The target was a bacterial ferredoxin.

Target sequence: MSKVTTTESKSEAVRKDGHTITVDLDKCISAGPCSIAAPLTFLLRDSDGKAIISDPDGDTLDAVMEAARSCPVLAIIIKDKTGKQLFP

Starting binder sequence: ESKAKIWKKVAKKMRKKAKKFQKKVRKQAKTSTTTTTTTIAKAIAKITRDAFENTDDADEIADIIIKAIEEVLS

The predicted pose of the binder on its target:
């Protein structure tokens, strides 16, 4: 249902609740911890191990926020439906 | 060294384990919707951040994170 756009530089989707998830694939080199925190939302891509969005509605917003916090390079950006950046 | 360079080394060491962990966690997530998942996510995030603050050794960081995830999934 929700459309995921994955390019070489980012994976991005809008959740049904209106929040936007953006993964900066240039910064993200492996998001092992985030795939544990939000395991239905993020998938580790076979080619490079980077986290791309599989199902932006698969996990709770709280789990997605914790997945974003788990990334030490802050590659996951979360915005609310008004466009306000919630994380980082 | 920068965190990004250290993290690249950590990611290389974790790659096979990370795929295995994800498979297990996705299976568990499909059969459970408890708040336990959020608590686990908070613990992993804290352990990951603490490891990067306390050492620049990518082998040590990877080992700390892998062990924490294994404990959670056990």
């Amino acid at each position: 249902m929700s459309k995921v756009t994955t390019t070489e530089s980012k994976s991005e989707a809008v959740r049904k609740d209106g929040h936007t998830i953006t993964v900066d694939l240039d910064k993200c080199i492996s998001a092992g911890p985030c795939s544990i925190a939000a395991p239905l939302t993020f998938l580790l891509r076979d080619s490079d191990g980077k986290a791309i969005i599989s199902d932006p509605d698969g996990d709770t917003l709280d789990a997605v926020m914790e997945a974003a916090r788990s990334c030490p390079v802050l590659a996951i950006i979360i915005k609310d439906k008004t466009g306000k950046q919630l994380f980082p | 060294e920068s965190k990004a360079k250290i993290w690249k080394k950590v990611a290389k060491k974790m790659r096979k384990k990370a795929k295995k962990f994800q498979k297990k966690v996705r299976k568990q997530a499909k059969t459970s919707t408890t708040t336990t998942t959020t608590t686990i996510a908070k613990a992993i995030a804290k352990i990951t951040r603490d490891a990067f603050e306390n050492t620049d050794d990518a082998d040590e960081i990877a080992d700390i994170i892998i062990k924490a995830i294994e404990e959670v999934l056990s």

Every structure and every change in binding that follows was predicted by computation, not measured.

The first candidate was W7A/T34K, and the model's output was improved binding to the target. In the binder's first helix, W7 had rested against the target's I29, P33, P72 and V73, and alanine kept only P72. In the second helix, K34 reached the target's T60, where threonine had made no lasting contact. The binder's I44 also gained I36, while its T48 and I65 gained P33. Removing a bulky ring may have let the helices settle differently, though the edits were not tested apart. This candidate became the parent, the design on which the next edits were made.

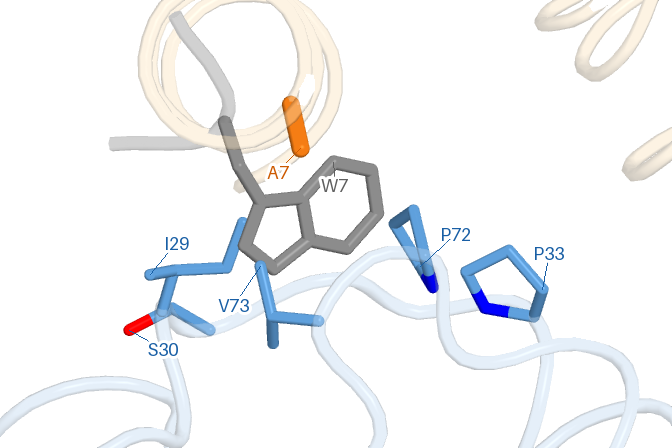
W7A near the target's I29, P33, P72 and V73, with the old side chain in gray, the new one in orange and target residues in blue. Throughout, dashed lines are the polar contacts of just the one model drawn; the text goes by what most predictions agree on, which may be fewer bonds.

Under F21H/V25A, interaction with the target was predicted to be favoured. Both positions lay in the first helix. Histidine only grazed the target's I36, as phenylalanine had, and A25 kept valine's contacts with I36 and P39. The target's P33 gained the binder's M14 but lost T48 and I65. A smaller residue at 25 may have allowed a closer approach, but the contacts did not single out either edit. Both were carried forward.

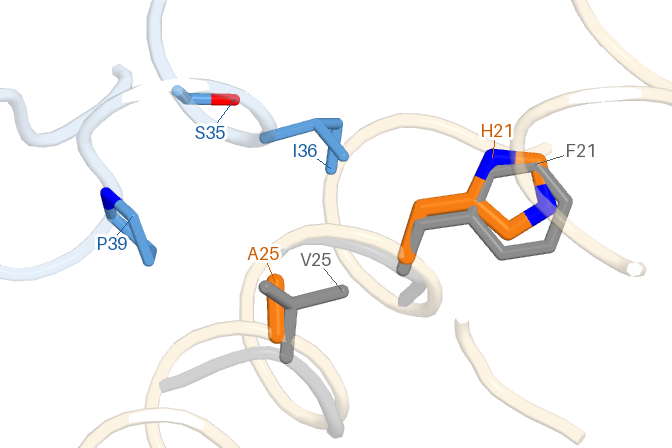
F21H and V25A beside the target's S35, I36 and P39.

A25L/A41L came out as a predicted regression from the parent. L25 touched the same target residues as alanine, I36 and P39. In the second helix, A41 had sat against the target's A37, A63 and E66, whereas leucine kept A37 and traded the other two for P39. The binder's K34 also lost T60. One or both leucines were probably too large for these close approaches, and the parent stayed.

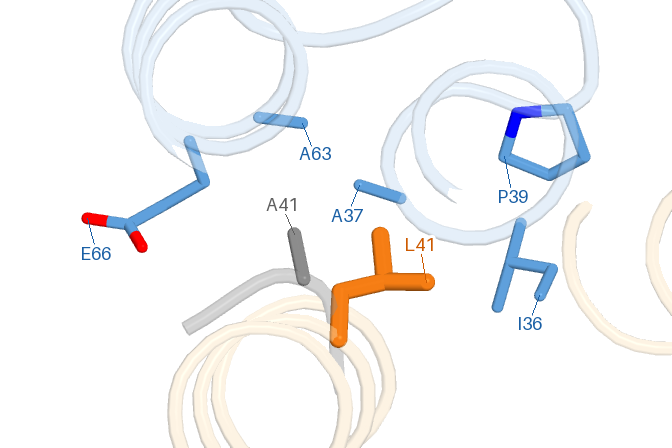
A41L with the target's I36, A37, P39, A63 and E66.

For T37E, the computed binding call was an improvement on the parent. Threonine, in the binder's second helix, had only brushed the target's A37. Glutamate stretched out to D59 and A63, and the binder's Q22 gained a hydrogen bond to the backbone of the target's L44. The added contact may have helped, although placing one carboxylate near another, that of D59, would normally carry a cost. T37E joined the parent.

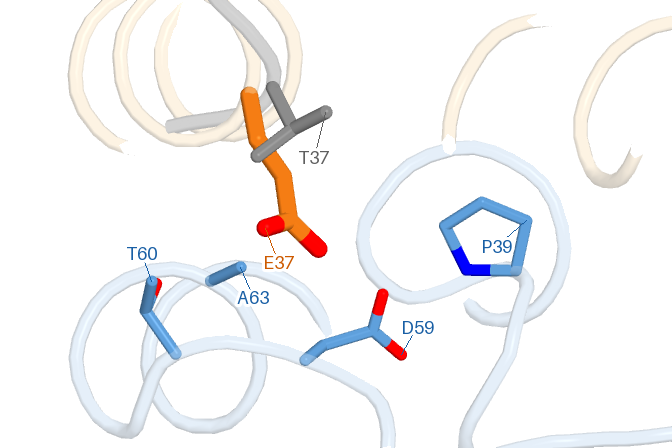
T37E with the target's P39, D59, T60 and A63.

Binding-wise, R15K/I44T was predicted to be impaired. R15, in the first helix, had lain against the target's D48 and hydrogen-bonded to its backbone, while the shorter lysine found no stable partner. In the second helix, T44 kept isoleucine's contacts with the target's P33 and I36, but offered these nonpolar residues a smaller, more polar side chain. Either edit could have been responsible, and neither was kept.

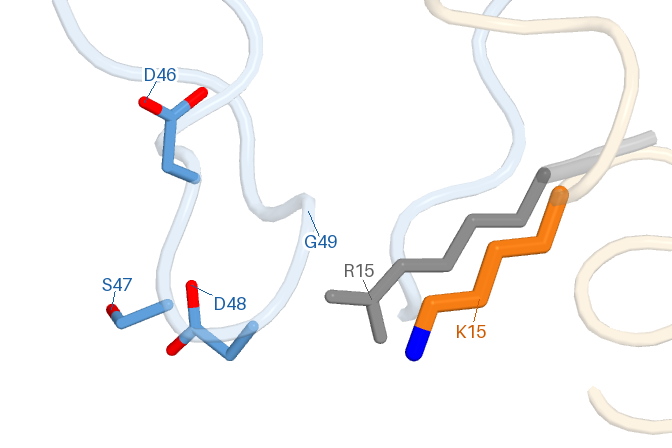
R15K near the target's D46, S47, D48 and G49.

For T35E, the predicted change in binding was essentially none. Neither threonine nor glutamate at this second-helix position made lasting contact with the target, so the new charge presumably had little to act on. The bond from the binder's Q22 to the target's L44 backbone disappeared without evident cost. The parent was retained.

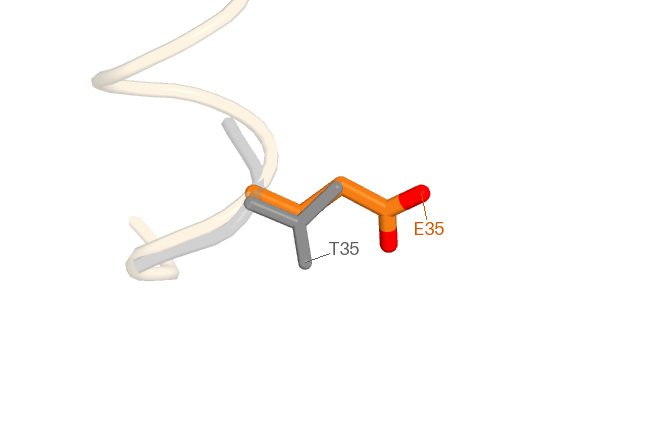
T35E, with no target residue near enough to be drawn.

The model's output for A41R was greatly impaired binding. Arginine hydrogen-bonded to the backbone of the target's A37 and still touched A37 and A63, but it lost alanine's contact with E66. Nearby, the binder's K34 came away from T60, and its E37 from D59. A positive charge might seem suited to this acidic region, but the long side chain apparently did not fit where a methyl group had. The edit was dropped.

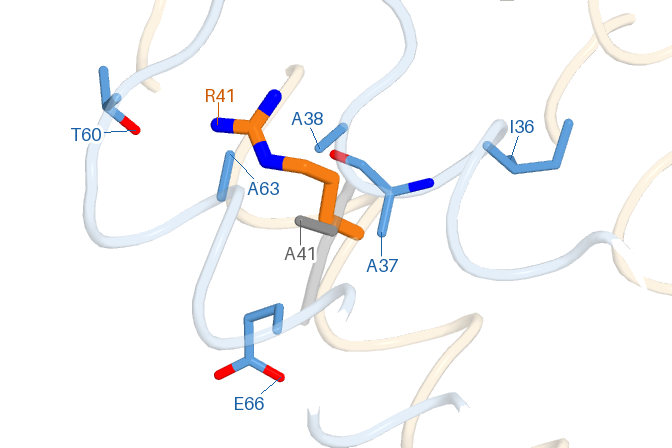
A41R among the target's I36, A37, A38, T60, A63 and E66.

With T38L, interaction with the target was expected to be more or less unaffected. In the second helix, threonine's hydrogen bond to the target's T60 gave way to a leucine contact with D62. The two may have been of similar value, or neither mattered much. The parent kept its threonine.

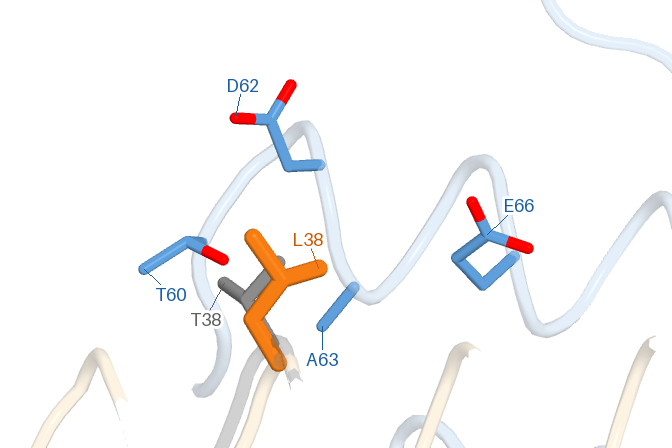
T38L with the target's T60, D62, A63 and E66.

M14Y/E37K was, by prediction, a step back from the parent. In the first helix, M14 had lain against the target's P33, and tyrosine met G32 instead. K37 lost glutamate's contacts with D59 and A63 and formed no salt bridge, despite its complementary charge. The binder's T38 also lost its bond to T60. The cost could not be divided between the edits, and both were discarded.

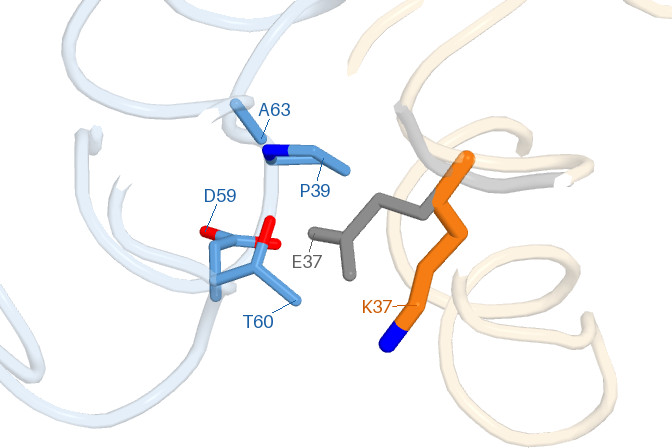
E37K near the target's P39, D59, T60 and A63.

The computed call on K19R/E37D was weaker binding than the parent's. Arginine, in the first helix, preserved lysine's salt bridge to the target's D46. Aspartate kept glutamate's charge but, being one carbon shorter, no longer reached D59 or A63. The binder's K34 also lost T60, and its R15 switched from the backbone of D48 to that of S47. The contacts changed more at 37 than at 19, but that did not settle which edit mattered. The parent stood.

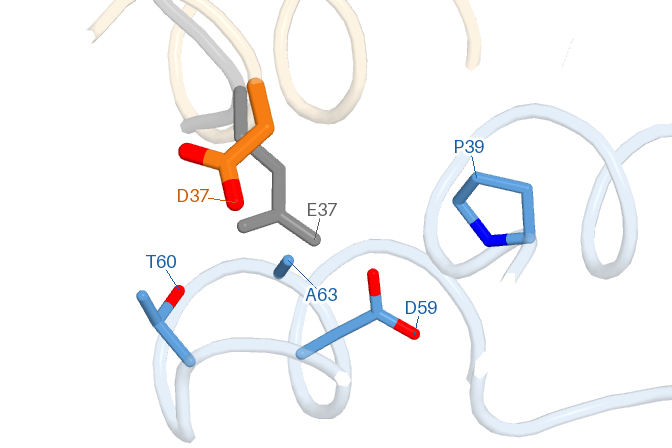
E37D near the target's P39, D59, T60 and A63.

In terms of predicted binding, A18G/F52Y was about unchanged. Glycine at 18, in the first helix, skimmed the target's L44 just as alanine had. Tyrosine at 52, in the second helix, kept an aromatic ring against the target's P72, and its hydroxyl found no partner there. With so little altered at the interface, a similar result made sense. Neither edit was adopted.

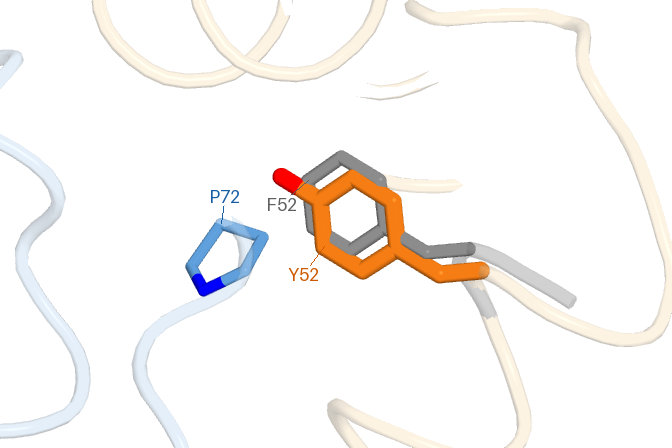
F52Y beside the target's P72.

For E37A/A41K, the predicted change in binding was a large decrease. Alanine at binder position 37 gave up the target's D59 and A63. K41 behaved much as arginine had, bonding to the backbone of the target's A37 and losing E66, which the binder's A45 lost too. That resemblance suggested crowding at 41 again, though E37A may have contributed. The parent was left as it was.

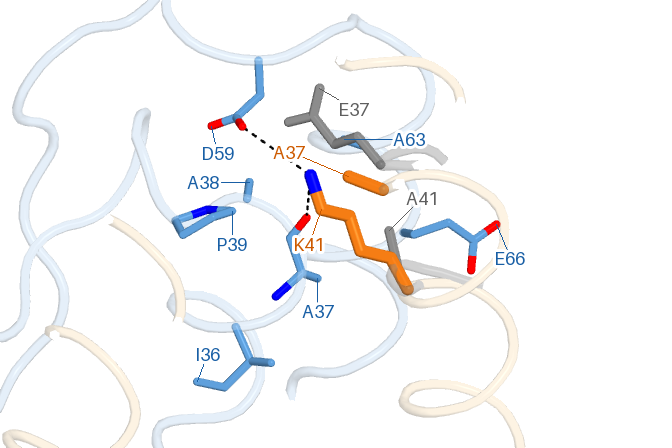
E37A and A41K with the target's I36, A37, P39, D59, A63 and E66.

The model's output for A18N was greatly improved binding. Where alanine had only skimmed the target's L44, asparagine settled against it and hydrogen-bonded to the backbone of the S30 and A31 loop. The binder's R15 gained contact with S30, while its R26 lost L40. A short amide side chain seemed well placed to satisfy loop backbone groups, which neither alanine nor glycine could do with a side chain. This candidate became the parent.

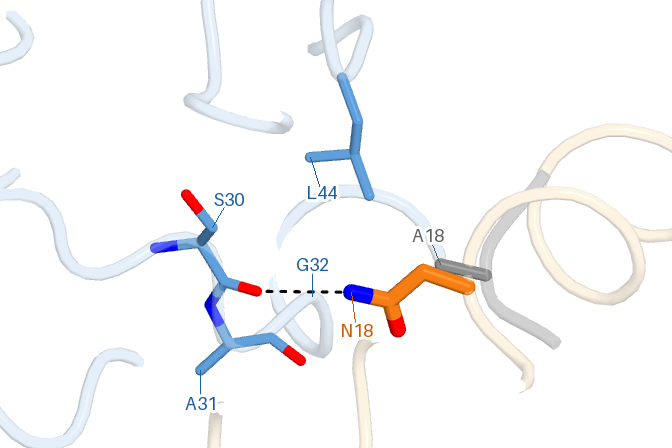
A18N with the target's S30, A31, G32 and L44.

Under E37L, interaction with the target was predicted to stay about the same. Leucine made no lasting contact, so the target's D59 and A63 were released, and the binder's K30 also lost L40. Glutamate's contacts were therefore apparently dispensable in this parent, perhaps because losing them also removed the repulsion with D59. That cautioned against blaming position 37 alone for the earlier paired results. E37 stayed.

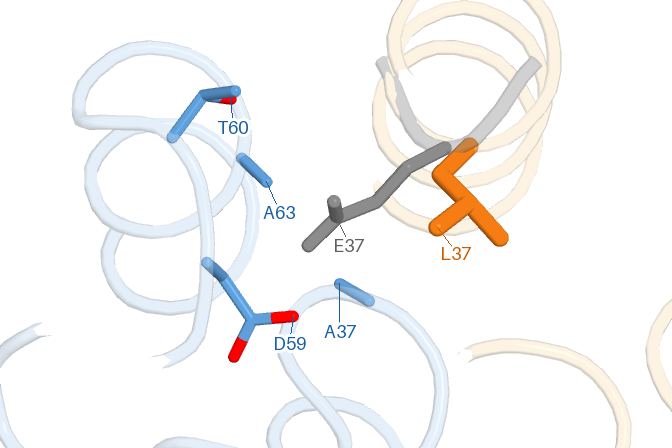
E37L near the target's A37, D59, T60 and A63.

Q22R/K42R was a computed regression from the parent. In the first helix, Q22 had touched the target's L43 and L44 and bonded to the L44 backbone. Arginine kept L43, added S35 and bonded instead to the backbone of P39 and F42, while the binder's R26 lost its hold on P39. In the second helix, R42 added a salt bridge to the existing contact with the target's E66. The new polar contacts did not add up to a gain, possibly because R22 displaced R26. Neither edit was kept.

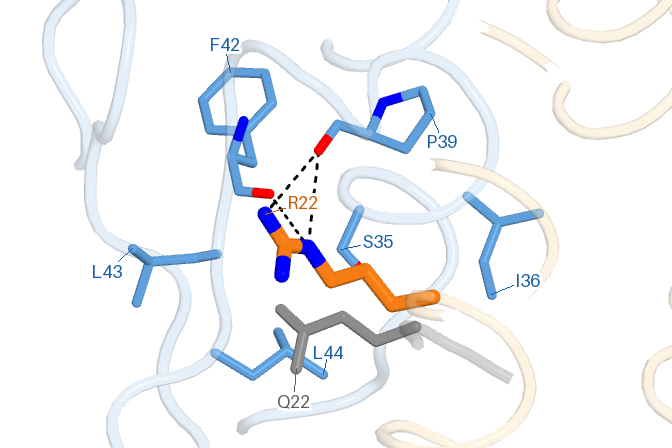
Q22R with the target's S35, I36, P39, F42, L43 and L44.

For A25W, the predicted call was binding far weaker than the parent's. Tryptophan retained alanine's contacts with the target's I36 and P39 and added a hydrogen bond to the I36 backbone. Further back along the first helix, however, the binder's A11 lost A31 and its R15 lost S30. The large ring probably shifted the helix away from that loop, and the edit was not adopted.

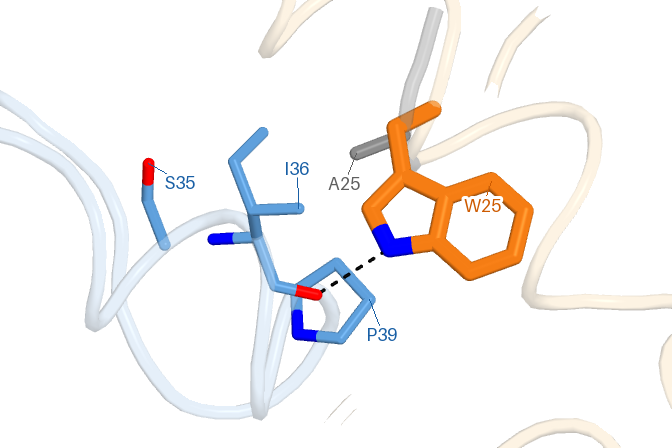
A25W against the target's S35, I36 and P39.

The best design overall was thus the A18N candidate, carrying W7A/A18N/F21H/V25A/T34K/T37E. It was predicted to bind far better than the starting design, with a confidently modelled interface.

Final binder sequence: ESKAKIAKKVAKKMRKKNKKHQKKARKQAKTSTKTTETTIAKAIAKITRDAFENTDDADEIADIIIKAIEEVLS

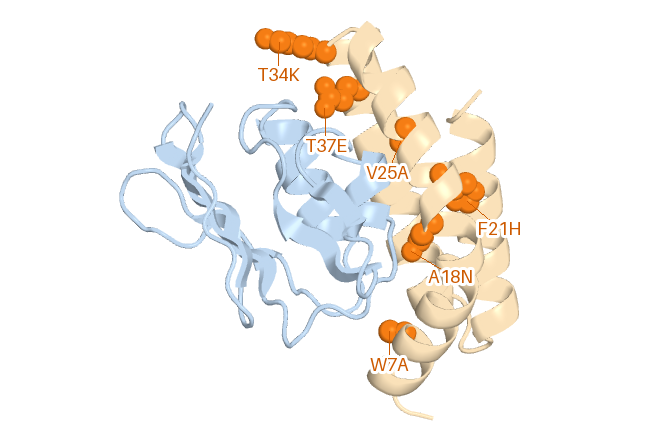
The whole final complex, with the target in pale blue, the binder in pale orange and side chains that differ from the start as orange spheres.

So what did this target want? Above all, the predictions favoured asparagine at binder position 18, bonded to the backbone of the target's S30 and A31. They also favoured alanine at 25, against the target's I36 and P39, and at 41, against its A37, A63 and E66. Around these, the preferred design kept nonpolar I44 on the target's P33 and I36, an aromatic ring at 52 on P72, and a positive charge at 19 paired with D46. R15, Q22 and R26 supplied further backbone hydrogen bonds, although the evidence for keeping 15, 22 and 44 came only from paired edits, and 26 was never varied. A7, H21 and K34 likewise earned their places only in pairs.

Glutamate at binder position 37 was favoured over threonine, but leucine later did about as well, and positions 35 and 38 tolerated the edits tried. What the predictions argued against most was bulk at 25 and long, positive side chains at 41, where even a new hydrogen bond came with a large loss in modelled binding.